Exploring an antibody interface with a Paenibacillus alba receiver domain

The antibody Fv studied here covers a patch of helices and adjoining loops, where charged side chains lie among hydrophobic ones. This surface belongs to the target, a cyclic-phosphate processing receiver domain-containing protein from Paenibacillus alba. Every structure and effect described is a prediction, with no binding measurements behind it.

Target sequence: MKANIYLDDLRDCPEGFIVARTFEEAIQYFKRYTIEILSLDHDLGEDENGNELPNGYDFVKYFCENGLRASKIFLHTDNPVSAASTFKLLSKSVQL

Starting antibody: VH: QVQLQHSGGGLEQPGGSLRISCAASGFTVEDNIMSWVRQAPGKGLQWVSTILPNRDLTHYADSVRGRFTVSRDTSKNMVYLQMNSLRVEDTALYYCVKGNEGLEFWGQGTLVTVSS VL: DIQMTQSPATLSVSPGETVTLSCRASQSVYKYVAWYRHKAGQAPMILVSGGSKRASGAPARFSGSGYGTEFTLTITSLQSEDFAVYYCLQDFGLTDTFGQGTKVEVK

Computed backbone of the complex, before any changes:
């Protein structure tokens, strides 16, 4: 079964996507589907105590360390520092 | 109705090889998380391996990594566990399991005995 | 690897009693814990998944609770078929881990 995943804690996903609101939800979708398109936001919010939840960079790190795959990966974050860090991590995992 | 039919168990010598099989009906194996779980005599349940719908990625317990290979045949709707370099401690009842949210549906198991 | 530690190891109880079984994860597994009843000579039966979701076909006397590292299974009004071994499982990550089991036996 194929799917497109939109990882974002707040925004609605485009048509043809399944939204994952959290790091752990994204992991579960990757276990259950062949992922064609993954679209990431960096900021995935905070818990009820104001502590940061695992973010899009944490997911990319998990993705790379565990051999998870998608056909295309997009970054829909407006934060250029987060995007640059994420691209760098993805480039290194491809060469590993 | 989900059904999992085991085959291929038996007796082997240490260092030998054996393939066990699981025929599925009521669902397609390629669209589901499929796992092998075993129970050695007098021991608890031990997860052995999983094959994911995501590009057939496979994962293994440390005790079997490098010796066992999980695979599937989509045309026959079957899951296999190829067990190489068998050891006495691999003696167990082996279950094929379908589960996307926990290990939901279990076969009745097949016995693998490894002894001299 | 994530370890799952069950307690108690053995529980001696009478039919009709209410019991609580515990499972602790070595790191957060969020809600991704399942519980099983395993009677000798039968395949394990799933009772709960996702920490607290009662599995289809599981009797209503079984309930699960927990998030993160601490999880419980409660069995109200034990029946004769409930004298068995119970396992928790984490399935959060790409490798799964069972606890070592809790044996529930008749007093």

Residues are numbered sequentially along each chain, not by an antibody scheme. Each round makes one replacement in the reference, the best design so far, and is judged against it.

Round one, light-chain Y30S in CDR-L1, is predicted to be strongly deleterious. The tyrosine rests against target E24, whereas the serine variant cannot be placed reliably on the target. Serine keeps a hydroxyl but probably lacks the reach and surface of the ring.

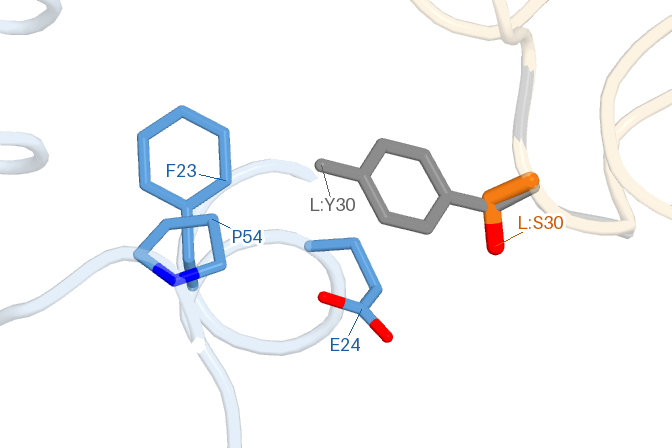
Light-chain Y30S is overlaid on the reference pose near target F23, E24 and P54, with the old side chain gray, the new one orange and target residues blue. Throughout, dashed lines are the polar contacts of just the one model drawn; the text counts only contacts that most of the models share.

In round two, heavy-chain L57F in CDR-H2 is predicted to be highly deleterious. Leucine makes a hydrophobic contact with target L68, and phenylalanine yields no dependable model of the complex. Both are nonpolar, so the difficulty may be the larger, flatter shape.

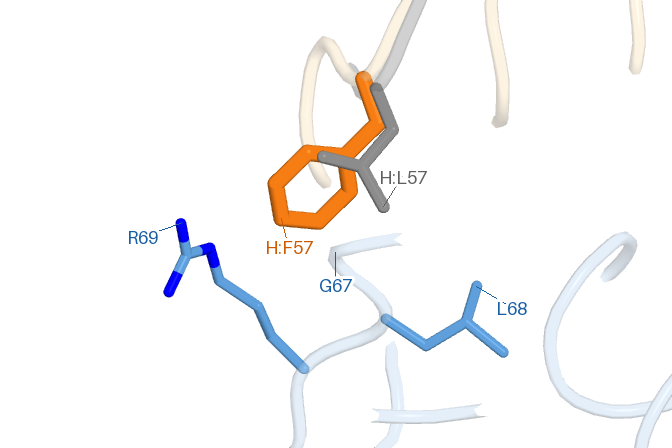
Heavy-chain L57F is overlaid on the reference pose beside target G67, L68 and R69.

Round three, light-chain L94F in CDR-L3, is predicted to be neutral. Phenylalanine keeps leucine's contacts with target K31, N66 and L68 and also reaches I27 and Y62. Heavy-chain R55 and H59 gain hydrogen bonds to the target backbone, but heavy-chain E101 loses its salt bridge to target R32. These changes may cancel out, and the reference keeps leucine.

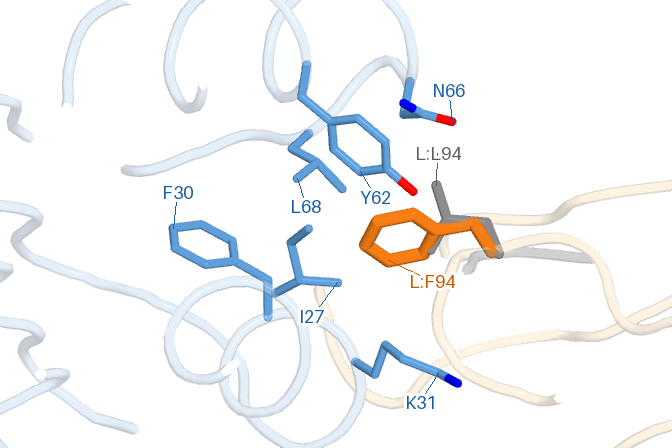
Light-chain L94F is shown among target I27, K31, Y62, N66 and L68.

For round four, light-chain Y30E is predicted to be strongly deleterious. With the ring that lay against target E24 gone, no convincing pose emerges. Glutamate could repel E24, but uncharged serine also fares badly, which points to the missing ring as the shared problem.

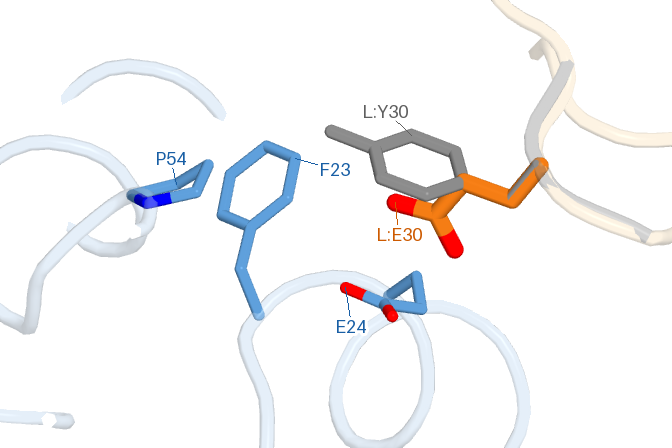
Light-chain Y30E is superposed on the reference near target F23, E24 and P54.

Light-chain F92G in CDR-L3, round five, is predicted to be severely deleterious. Phenylalanine lies across target E24 and I27 while its backbone hydrogen-bonds to Q28. Glycine only grazes I27 and Q28. The backbone of light-chain D91 picks up a bond to Q28, but that apparently cannot make up for the lost packing.

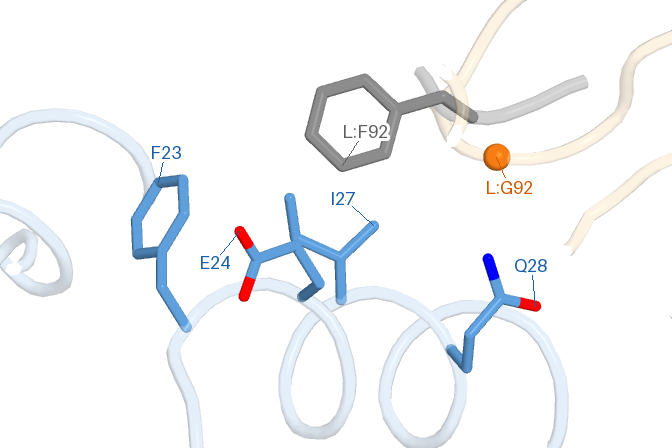
Light-chain F92G is shown with target F23, E24, I27 and Q28.

Round six brings heavy-chain L57Y, which is predicted to be strongly deleterious. In place of leucine's fit against target L68, there is no trustworthy arrangement to inspect. Together with phenylalanine, this suggests that the site suits a compact aliphatic side chain better than a ring.

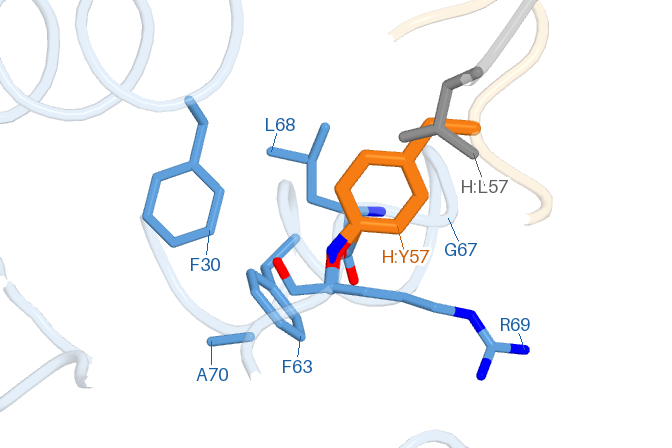
Heavy-chain L57Y appears with target F30, F63, L68 and R69.

In round seven, heavy-chain N54Q in CDR-H2 is predicted to be highly deleterious. Asparagine hydrogen-bonds to the backbone of target F30 and touches Y33, while the variant's placement is uncertain. Glutamine carries the same amide one carbon farther out, so the bond may depend on precise length.

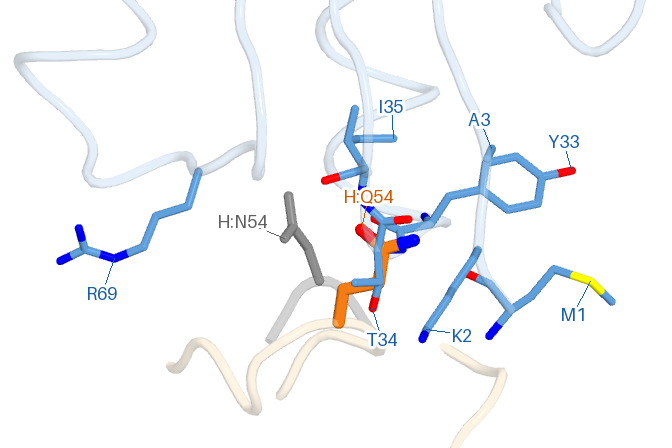
Heavy-chain N54Q is overlaid on the reference pose near target Y33, T34 and I35.

Round eight, heavy-chain P53I in CDR-H2, is predicted to be strongly deleterious. Isoleucine preserves proline's contact with target R32 but not its backbone hydrogen bond to T34. Heavy-chain D31 also loses its bond to target M1, although other contacts form elsewhere. Proline restricts backbone rotation and may hold this loop in a useful shape.

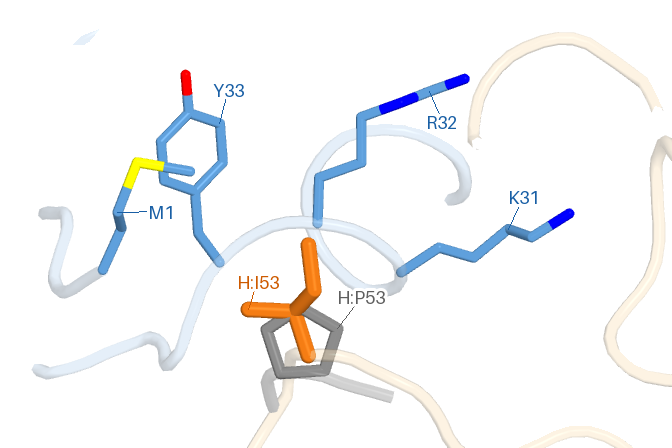
Heavy-chain P53I is shown beside target M1, K31, R32 and Y33.

Heavy-chain I33W in CDR-H1, round nine, is predicted to be severely deleterious. Isoleucine sits against target K31, and the tryptophan variant finds no reliable pose. Heavy-chain L52 and CDR-L3 also gather around that lysine, so a broad double ring may crowd the site.

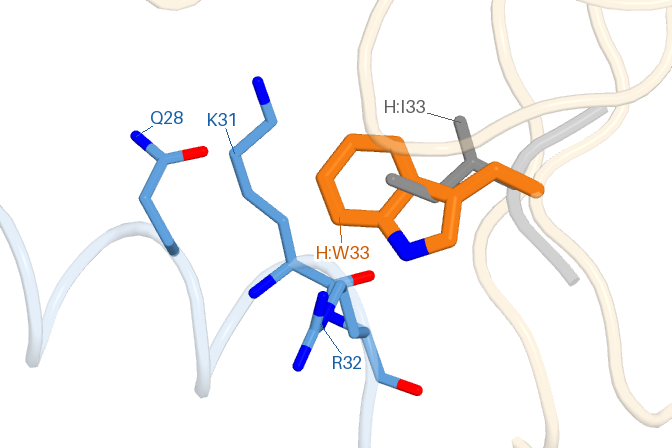
Heavy-chain I33W is superposed on the reference near target Q28, K31 and R32.

In round ten, heavy-chain R55G in CDR-H2 is predicted to be deleterious. Arginine lies along target T34 and R69 and hydrogen-bonds to S71, whereas glycine merely brushes T34. The long side chain seems useful for both its packing surface and its polar tip.

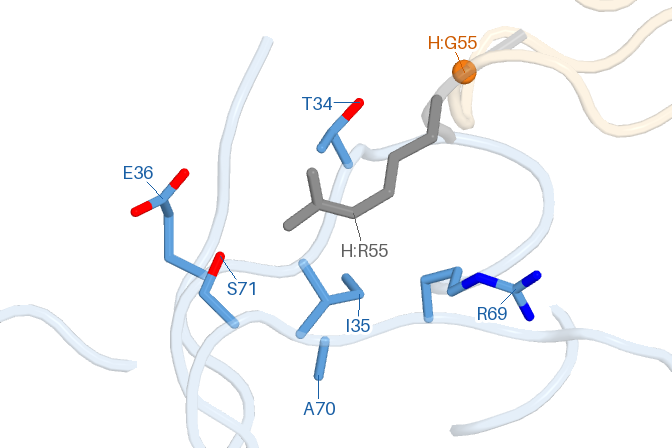
Heavy-chain R55G appears with target T34, I35, R69, A70 and S71.

Round eleven, heavy-chain I33Y, is predicted to be strongly deleterious. Again the isoleucine against target K31 gives way to an aromatic residue, and again the complex cannot be modelled with confidence. This supports the idea that rigid bulk fits poorly here.

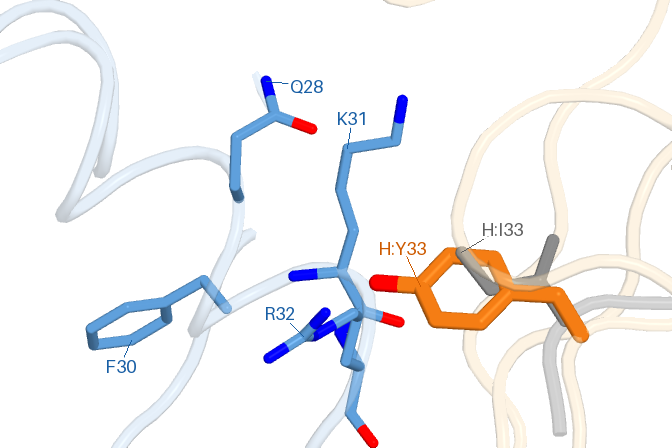
Heavy-chain I33Y is overlaid on the reference pose by target Q28, F30, K31 and R32.

For round twelve, light-chain F92D is predicted to be highly deleterious. The ring covering target E24 and I27 is lost, and no credible pose remains. Like glycine, aspartate offers little nonpolar surface, and its negative charge near E24 may add a penalty.

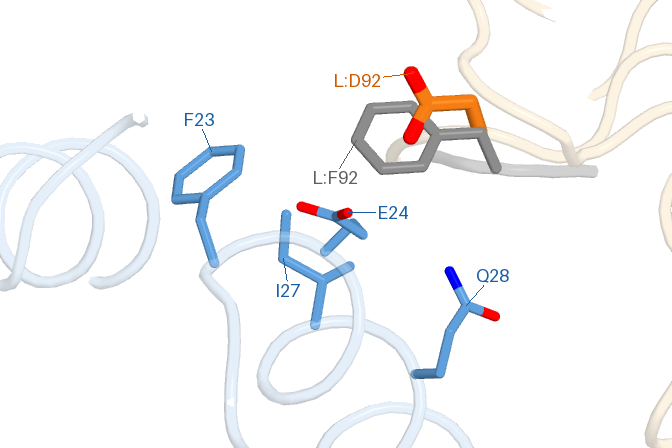
Light-chain F92D is superposed on the reference near target F23, E24, I27 and Q28.

Light-chain Y32T in CDR-L1, round thirteen, is predicted to be deleterious. Tyrosine spans target E24 and Q28, a helical turn apart, but threonine touches only E24, presumably because it is too short. The starting antibody is still the reference.

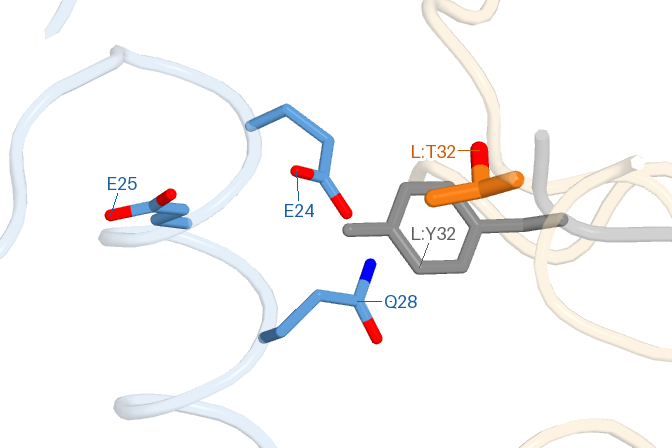
Light-chain Y32T is shown with target E24, E25 and Q28.

In round fourteen, heavy-chain I33R is predicted to be beneficial. Isoleucine's packing against target K31 gives way to a positive charge near that lysine, which would normally be unfavorable, so the local contact does not explain the gain. Elsewhere, heavy-chain R55 adds a hydrogen bond to the backbone of target I35 and a contact with A70, while heavy-chain N54 leaves target Y33. Flexible arginine may permit an adjustment that the aromatic rings do not. This variant becomes the reference.

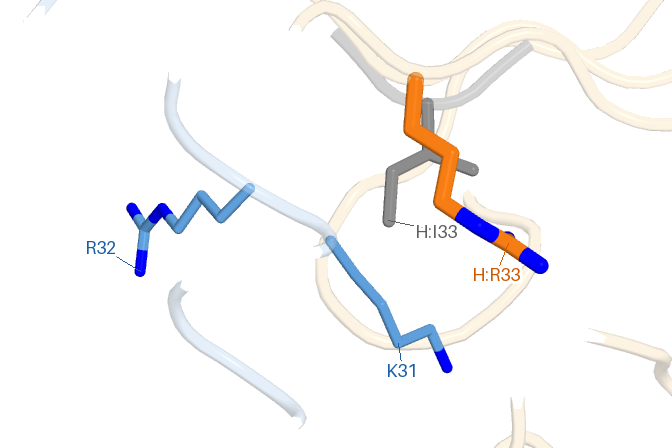
Heavy-chain I33R is shown next to target K31 and R32.

Round fifteen, light-chain Y32F, is predicted to be strongly deleterious. Phenylalanine retains tyrosine's contacts with target E24 and Q28 and adds I27, and its CDR-L1 neighbors gain contacts too. However, heavy-chain R33 and L52 part from target K31, and heavy-chain R55 loses its bond to target I35. The tyrosine hydroxyl may help set how the antibody sits, though no hydrogen bond from it is modelled. The reference keeps tyrosine.

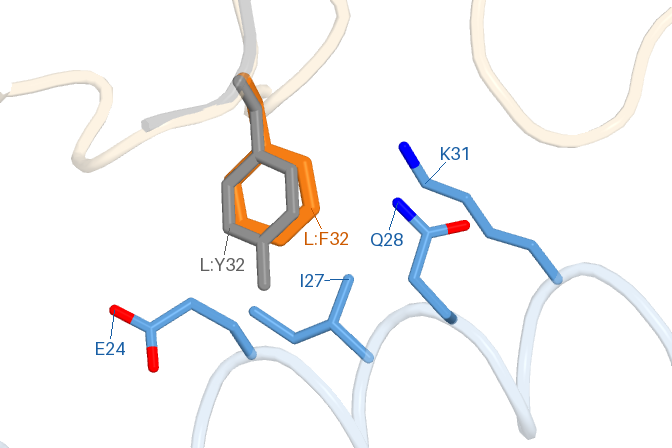
Light-chain Y32F is shown near target E24, I27, Q28 and K31, with the reference antibody overlaid on the new pose.

In round sixteen, light-chain G93D in CDR-L3 is predicted to be beneficial. Aspartate keeps glycine's backbone hydrogen bond to target K31 and adds a side-chain bond to Y62. Around it, light-chain D91 forms a salt bridge with target K31, light-chain F92 reaches target F23, and the backbone of light-chain L94 bonds to target Y62. The new side chain plausibly helps seat the whole loop, and it is carried forward.

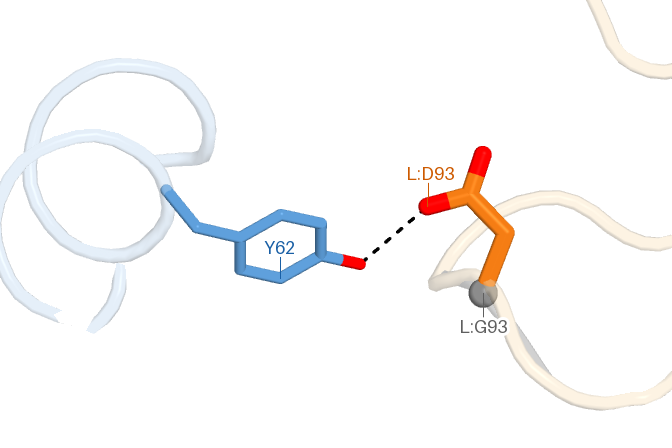
Light-chain G93D is shown beside target Y62.

The best design combines heavy-chain I33R with light-chain G93D and is predicted to be far better than the starting antibody, with a confidently modelled interface.

Final antibody: VH: QVQLQHSGGGLEQPGGSLRISCAASGFTVEDNRMSWVRQAPGKGLQWVSTILPNRDLTHYADSVRGRFTVSRDTSKNMVYLQMNSLRVEDTALYYCVKGNEGLEFWGQGTLVTVSS VL: DIQMTQSPATLSVSPGETVTLSCRASQSVYKYVAWYRHKAGQAPMILVSGGSKRASGAPARFSGSGYGTEFTLTITSLQSEDFAVYYCLQDFDLTDTFGQGTKVEVK

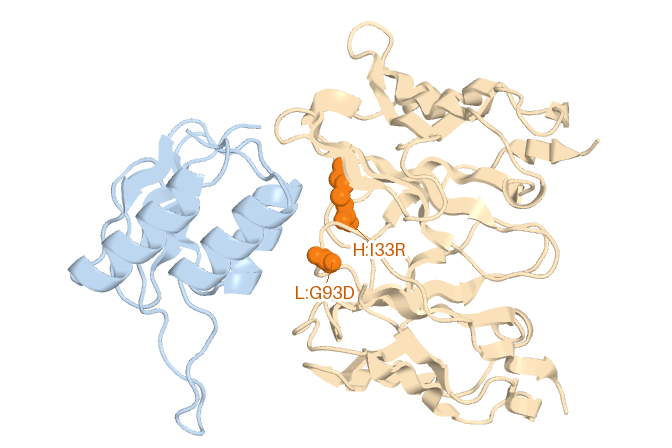
The whole final complex shows the target in pale blue, the antibody in pale orange, and the heavy-chain I33R and light-chain G93D side chains as orange spheres.

For this target, the predictions favor a binder that covers the helix bearing E24, I27 and Q28 with aromatic rings: light-chain Y30, Y32 and F92. Small or acidic substitutes at light-chain positions 30 and 92 are disfavored, and neither threonine nor phenylalanine stands in for Y32. Around target K31 and Y62, they favor aspartates at light-chain positions 91 and 93, with leucine or phenylalanine at 94.

On the heavy-chain side, the predictions favor flexible arginine at 33, proline at 53, the short amide of asparagine at 54, long arginine at 55 and compact leucine at 57. They argue against aromatic rings at 33 or 57, and against replacements that sacrifice the hydrogen bonds of CDR-H2, even when new contacts appear elsewhere.